A binder for FliT, a flagellar protein from Desulfovibrionaceae, faces a mixed chemical problem. The helical surface at this site puts greasy side chains right beside acidic and basic ones, so a partner has to cover the nonpolar patches without stranding a charge or crowding it against a like one.

The target sequence: MTARSLMLDKALSIGRRELGCLSEGDVFAAEKLAHDRERILDEAIGDLSRESLQVLADKLVEMKSLHDEITDEARRLRETLRQDLTSMKRKNRRIAGYSYGAGNMPRLAKERFLNKES

The starting binder, a nanobody: QVQLQESGGGLVQAGGSLRLSCTVSGRISDSDELGWFRQAAGKGREFVAAMEDYLDVRYHTDSVKGRFTISKDSAKNTMYLQMNSLKPEDTAVYYCAHSEDDKYLFDPSDVANWGQGTQVTVSS

Predicted complex (target, then binder):
């Protein structure tokens, strides 16, 4: 078992928890998990050789699939929050959003949960 | 000072189960990692499983996935390793391990604190 393989295993575990938090609407937990997942992935996949890519291929495919699920769930949560806040006539210009693609945690979603409507 | 005390090791037949316990004393953060390494005779210590409690993140090495489960009872400050479907190749001294908040338990060099170890012997 290589250190990169264990790093990918941890990143997968973090991502599964992240997906669960998103489905429960817990944006703050999801934000921290997304940050941790990205940090570990950057270390795990930095300067990969062709041989390492072959050994890790199945886990990388699984990671891509999980990333797509996370992105889809984050998109659904963002749209749900936007509609809820619109129906409550919210005027806050700090619009919540979850970044798609690279797994970035939406800073605006965090700010919306921390900042109450005035 | 963090101190770790393992228990629950013993002799078991292949296919059997054991639950290891690790009682933690001293202060640790919920985001610190706790985990298990094992050392077979004549080999180095290898990673088995780890968790952090704050966000309930858990991971296991490939050879034990589906058979071993790591968990924690925060009220008792005790971490567990439930070991099912044991195989002779699981025979080793099992060590409880702790790392600081930002370090991962991938390699023995990342461990801040070790327990004293508990022997697990799986007979065929």
């Amino acid at each position: 078992m290589t250190a990169r393989s264990l790093m990918l295993d941890k990143a997968l575990s973090i991502g599964r928890r992240e997906l669960g938090c998103l489905s429960e609407g817990d944006v703050f937990a999801a934000e921290k998990l997304a940050h941790d997942r990205e940090r570990i992935l950057d270390e795990a996949i930095g300067d990969l050789s062709r041989e390492s890519l072959q050994v890790l291929a199945d886990k990388l495919v699984e990671m891509k699939s999980l990333h797509d699920e996370i992105t889809d769930e984050a998109r659904r949560l963002r749209e749900t929050l936007r509609q809820d806040l619109t129906s409550m006539k919210r005027k806050n210009r700090r619009i919540a959003g979850y970044s798609y693609g690279a797994g970035n945690m939406p800073r605006l979603a965090k700010e919306r949960f921390l900042n109450k409507e005035s | 000072q963090v101190q770790l005390q393992e228990s629950g090791g013993g002799l078991v037949q292949a296919g059997g189960s054991l639950r290891l316990s690790c009682t933690v004393s001293g202060r640790i953060s919920d985001s610190d990692e706790l985990g298990w390494f094992r050392q077979a005779a004549g080999k180095g210590r290898e990673f088995v499983a780890a968790m952090e409690d704050y966000l309930d993140v858990r991971y296991h090495t490939d050879s034990v996935k589906g058979r071993f489960t790591i968990s924690k009872d925060s009220a008792k400050n005790t971490m567990y390793l439930q070991m099912n479907s044991l195989k002779p190749e699981d025979t080793a001294v099992y060590y409880c391990a702790h790392s600081e908040d930002d370090k991962y338990l991938f390699d023995p060099s990342d461990v801040a604190n070790w327990g004293q170890g508990t022997q697990v012997t799986v007979s065929s």

Numbering runs sequentially along each chain, with no antibody scheme, and CDR1, CDR2 and CDR3 are the nanobody's binding loops. All structures and effects on binding here are computed predictions, not laboratory measurements. Every swap is in the binder, and each mutant is built from the running best and compared with it. We begin with a design that has no reliably predicted position on the target.

## Mutant 1: Y59T+Y104G

What happens when Y59T in CDR2 and Y104G in CDR3 replace two tyrosines with smaller residues?

Result: The mutant ranks lower, and the start remains the running best. Both swaps give up a broad aromatic ring, but neither design docks convincingly, so no particular contact can be blamed.

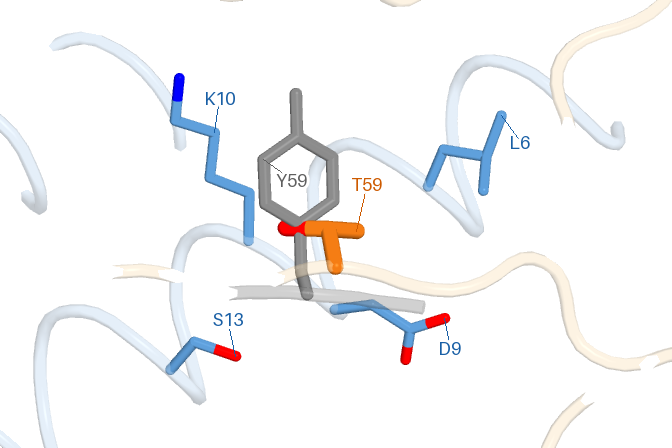
Y59T beside target L6, D9, K10 and S13, with the old side chain gray, the new one orange and target residues blue. The close-ups each come from a single predicted structure, whose polar contacts are dashed; some don't hold up in repeat predictions, and the text doesn't count them.

## Mutant 2: D56L+Y59D+Y104R

How does the binder fare with D56L+Y59D in CDR2 and Y104R in CDR3?

Result: Predicted affinity is lower. An acid becomes nonpolar and the two tyrosines become charged. Buried charges need well-placed partners, but the pose is too uncertain to show whether these have any.

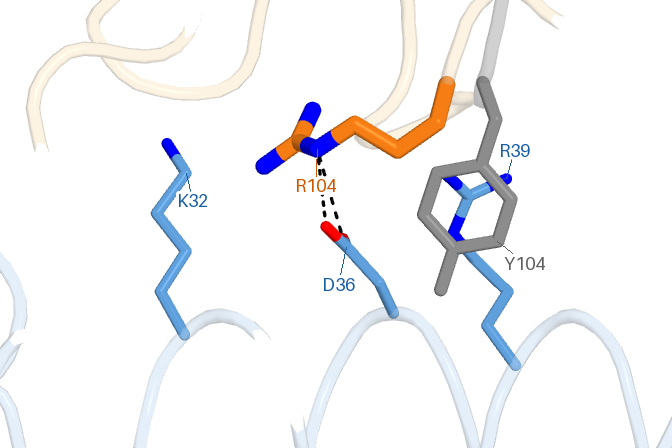
Y104R near target K32, D36 and R39, with the old binder laid onto the new pose.

## Mutant 3: V57Q+R58L+D102W

What comes of V57Q+R58L in CDR2 together with D102W in CDR3?

Result: This one ranks lower than the start. Leucine and tryptophan add nonpolar surface in place of charges, while glutamine makes position 57 polar. No dependable interface emerges to explain the drop.

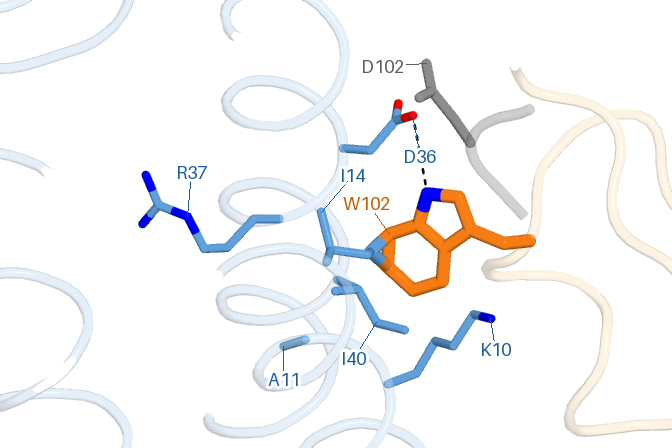
D102W near target K10, A11, I14, D36, R37 and I40, with the old binder laid onto the new pose.

## Mutant 4: F106I

What does F106I do, trading a flat ring in CDR3 for a branched hydrocarbon?

Result: Predicted affinity falls. Both residues are greasy, so this single swap hints that shape or size matters at 106, although the binder's placement stays unresolved.

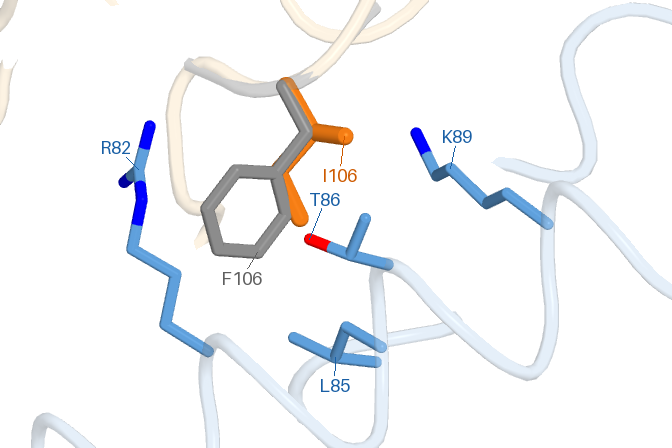
F106I near target R82, L85, T86 and K89, with the old binder laid onto the new pose.

## Mutant 5: Y104T

How does Y104T, alone in CDR3, compare with the start?

Result: It ranks lower. Threonine keeps a hydroxyl but lacks tyrosine's ring and reach. Glycine and arginine here also appeared in lower-ranked mutants, so the ring may be useful, though there are no trustworthy contacts to confirm it.

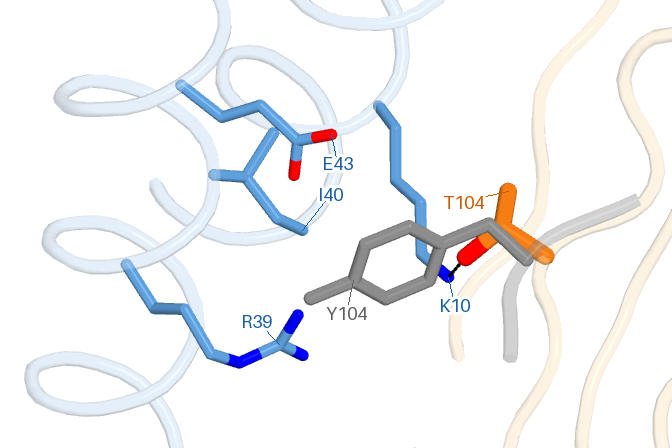
Y104T beside target K10, R39, I40 and E43.

## Mutant 6: D56T+V57P

What is the effect of D56T+V57P on neighboring CDR2 positions?

Result: Predicted affinity is lower, and the start stays. Threonine removes a negative charge and proline restricts the backbone. With docking still uncertain, the cause is unclear.

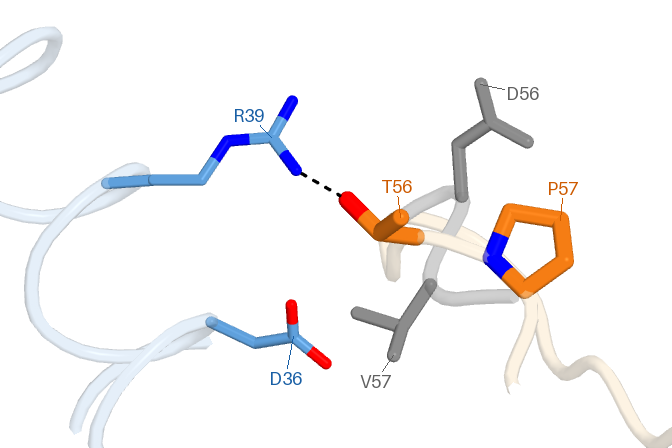
V57P and D56T near target D36 and R39, with the old binder laid onto the new pose.

## Mutant 7: Y54G+F106Y

What follows from Y54G in CDR2 combined with F106Y in CDR3?

Result: The mutant ranks higher and becomes the running best. It also has a defined pose. Binder Y106 rests against target L6 and M7, nonpolar side chains that suit an aromatic face, while G54 makes no lasting contact.

Removing the ring at 54 may let CDR2 settle, or the added hydroxyl at 106 may suit the edge of the greasy patch. The swaps arrive together, so neither can claim the gain.

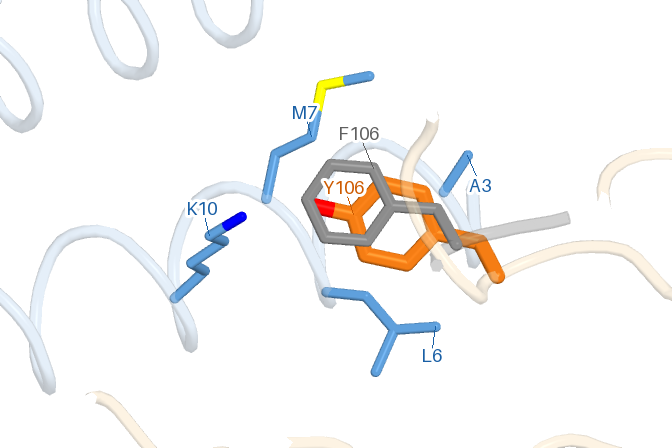
F106Y beside target A3, L6, M7 and K10.

## Mutant 8: E52W+Y104L+Y106R

How does the running best respond to E52W in CDR2 and Y104L+Y106R in CDR3?

Result: The modelled interface deteriorates sharply, and the defined pose is lost. Binder E52 sat near the like charge of target D36, so removing it could have brought relief. But tryptophan is bulky, and the other swaps remove the rings that cover target K10 and I40 (Y104) and L6 and M7 (Y106). A charged arginine is plausibly a poor match for that last pair.

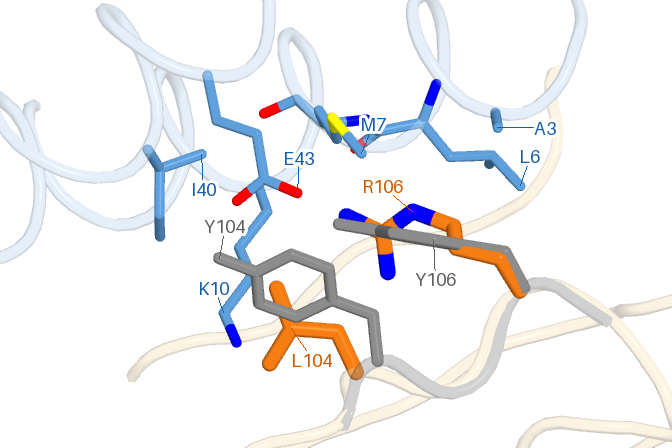
Y104L and Y106R near target A3, L6, M7, K10, I40 and E43, with the mutant laid onto the earlier pose.

## Mutant 9: E52S+D101Y

What about E52S in CDR2, paired with D101Y in CDR3?

Result: It ranks lower and no longer docks reliably. Serine removes the apparent repulsion between binder E52 and target D36, and binder D101 had no regular target contact to lose. The contacts therefore do not explain this outcome.

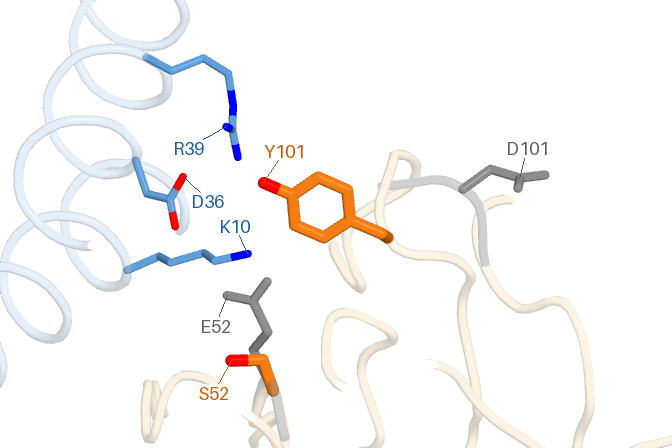
D101Y and E52S near target K10, D36 and R39, with the mutant laid onto the earlier pose.

## Mutant 10: V57E+Y59W+Y104F

Where do V57E+Y59W in CDR2 and Y104F in CDR3 leave the design?

Result: Predicted affinity is far lower, and the pose becomes uncertain. Binder V57 nestled against target S13 and I14, an uninviting place for a charge. Y59 lay along target D9 and K10, where tryptophan may be too large, and phenylalanine strips the hydroxyl from the ring covering target K10 and I40. Any of the three could be responsible.

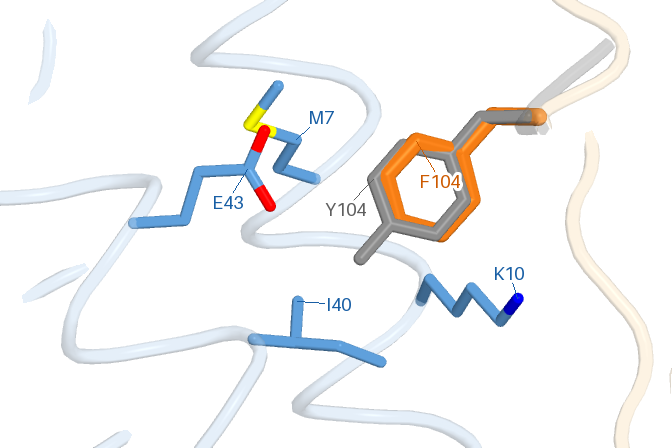
Y104F near target M7, K10, I40 and E43, with the mutant laid onto the earlier pose.

## Mutant 11: L55G

What happens when L55G removes a single CDR2 side chain?

Result: The mutant ranks far lower, with no settled pose. Binder L55 leaned on target K32 and L33. Glycine offers nothing to that surface and makes the loop more flexible, particularly next to G54. In this version of the binder, the leucine seems to help hold the arrangement together.

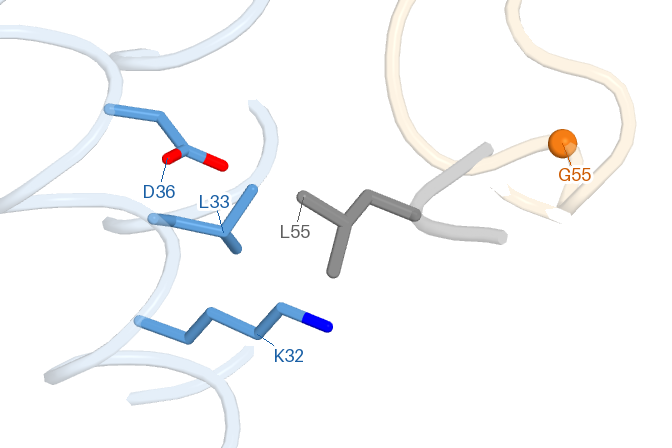
L55G near target K32, L33 and D36, with the mutant laid onto the earlier pose.

## Mutant 12: E52L+L55M+Y59R

How does CDR2 take the combination E52L+L55M+Y59R?

Result: The modelled interface deteriorates badly, leaving no clear docking position. Leucine removes the acid near target D36, and methionine keeps position 55 greasy for target K32 and L33. Arginine, however, replaces the ring lying on target D9 and K10. It could pair with the former but repel the latter, making it one suspect among three.

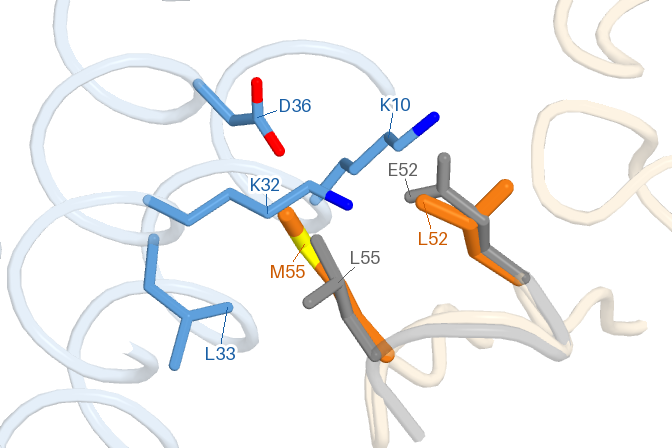
L55M and E52L near target K10, K32, L33 and D36, with the mutant laid onto the earlier pose.

## Mutant 13: R58L+Y59T+Y106G

What do R58L+Y59T in CDR2 and Y106G in CDR3 bring?

Result: Predicted affinity drops steeply, and the pose dissolves. Binder R58 hydrogen bonds to target S13 through the backbone, a link that leucine could in principle keep. The likelier cost is losing two rings at once, Y59 from target D9 and K10 and Y106 from target L6 and M7.

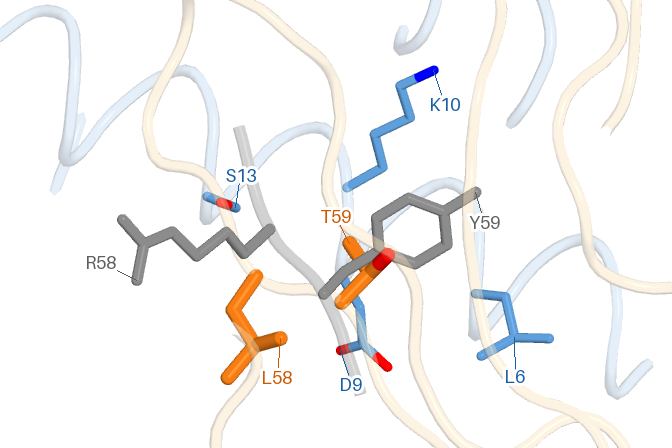
Y59T and R58L near target L6, D9, K10 and S13, with the mutant laid onto the earlier pose.

## Mutant 14: D110N

What does D110N do, turning a CDR3 acid into a neutral amide of similar size?

Result: It ranks far higher and takes over as the running best. Neither residue at 110 touches the target consistently. The changes appear elsewhere: binder E52 gains a salt bridge with target K10, and binder L55 leaves target K32 while staying on L33.

Since this swap stands alone, the gain belongs to it. Removing a charge from an acid-rich loop may alter how the binder sits, but that mechanism is an inference.

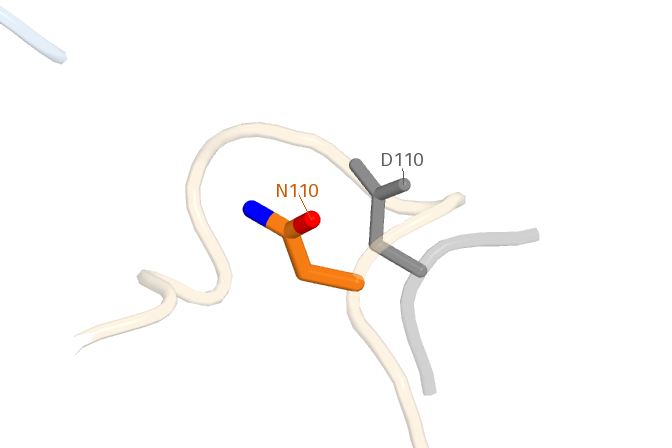
D110N, with no target residue close enough to be drawn.

## Mutant 15: I28T+E52D+L55G

What is the outcome of I28T in CDR1 with E52D+L55G in CDR2?

Result: The modelled interface improves, giving a new running best. Position 28 has no persistent target contact before or after. The shorter D52 gives up the salt bridge to target K10, and G55 loses the contact with target L33. Meanwhile, binder D56 comes to rest against target R17, an oppositely charged partner.

L55G was very costly in mutant 11, so its effect evidently depends on the surrounding sequence. With D110N and the two companion swaps present, a flexible CDR2 may be free to favor R17. No single swap can be credited.

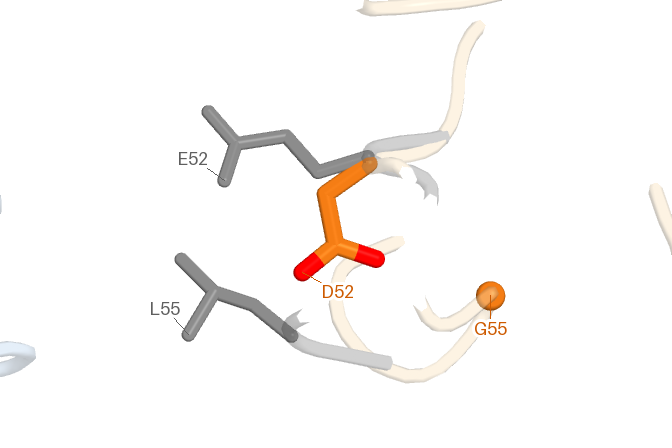
L55G and E52D, with the old binder laid onto the new pose and no target residue close enough to be drawn.

## Mutant 16: E33N+Y59L

How do E33N in CDR1 and Y59L in CDR2 affect the design?

Result: Predicted affinity is much lower, and reliable docking is lost, so the running best stands. Binder E33 formed a salt bridge with target K10, which neutral asparagine cannot reproduce. Leucine replaces the flat ring against target D9 and K10. Both swaps disturb the same lysine's surroundings, which probably explains the size of the loss.

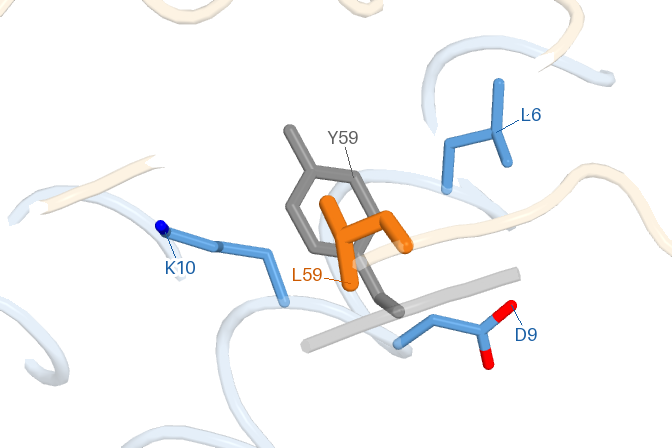
Y59L beside target L6, D9 and K10.

## What this target wants

The overall best is mutant 15, carrying I28T+E52D+Y54G+L55G+F106Y+D110N. It ranks far higher than the start, and its interface is predicted with confidence.

Its sequence: QVQLQESGGGLVQAGGSLRLSCTVSGRTSDSDELGWFRQAAGKGREFVAAMDDGGDVRYHTDSVKGRFTISKDSAKNTMYLQMNSLKPEDTAVYYCAHSEDDKYLYDPSNVANWGQGTQVTVSS

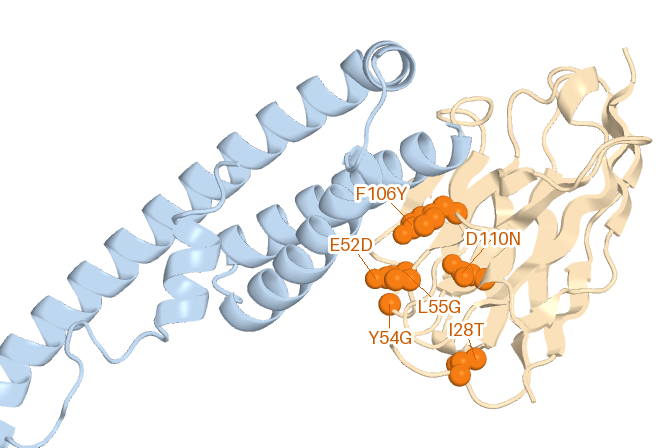
The final complex, with the target pale blue, the binder pale orange and side chains that differ from the start as orange spheres.

The predictions favor an interface built around target K10. Binder E33 pairs with its charge, while tyrosines 59, 104 and 106 lie against it, a sensible arrangement for a side chain with a long hydrocarbon stem. Y106 also covers target L6 and M7, with framework F47 joining it on L6. Y104 touches target I40 and hydrogen bonds to R39, and Y59 extends to target D9.

Along CDR2, the models favor an acid at 56 to form a salt bridge with target R17, a compact nonpolar residue at 57 against target S13 and I14, and a backbone hydrogen bond between position 58 and target S13. In the framework, binder D62 pairs with target K59 and binder K65 with target D9. Each also sits near a like charge, and neither was varied.

The predictions argue against replacing the three tyrosines or the acid at 33, although most of that evidence comes from combined swaps. They also discourage judging a position by its contacts alone. Neutral asparagine at 110 is strongly favored without any steady hold on the target, and glycine at 55 is harmful in one background yet part of the best design in another.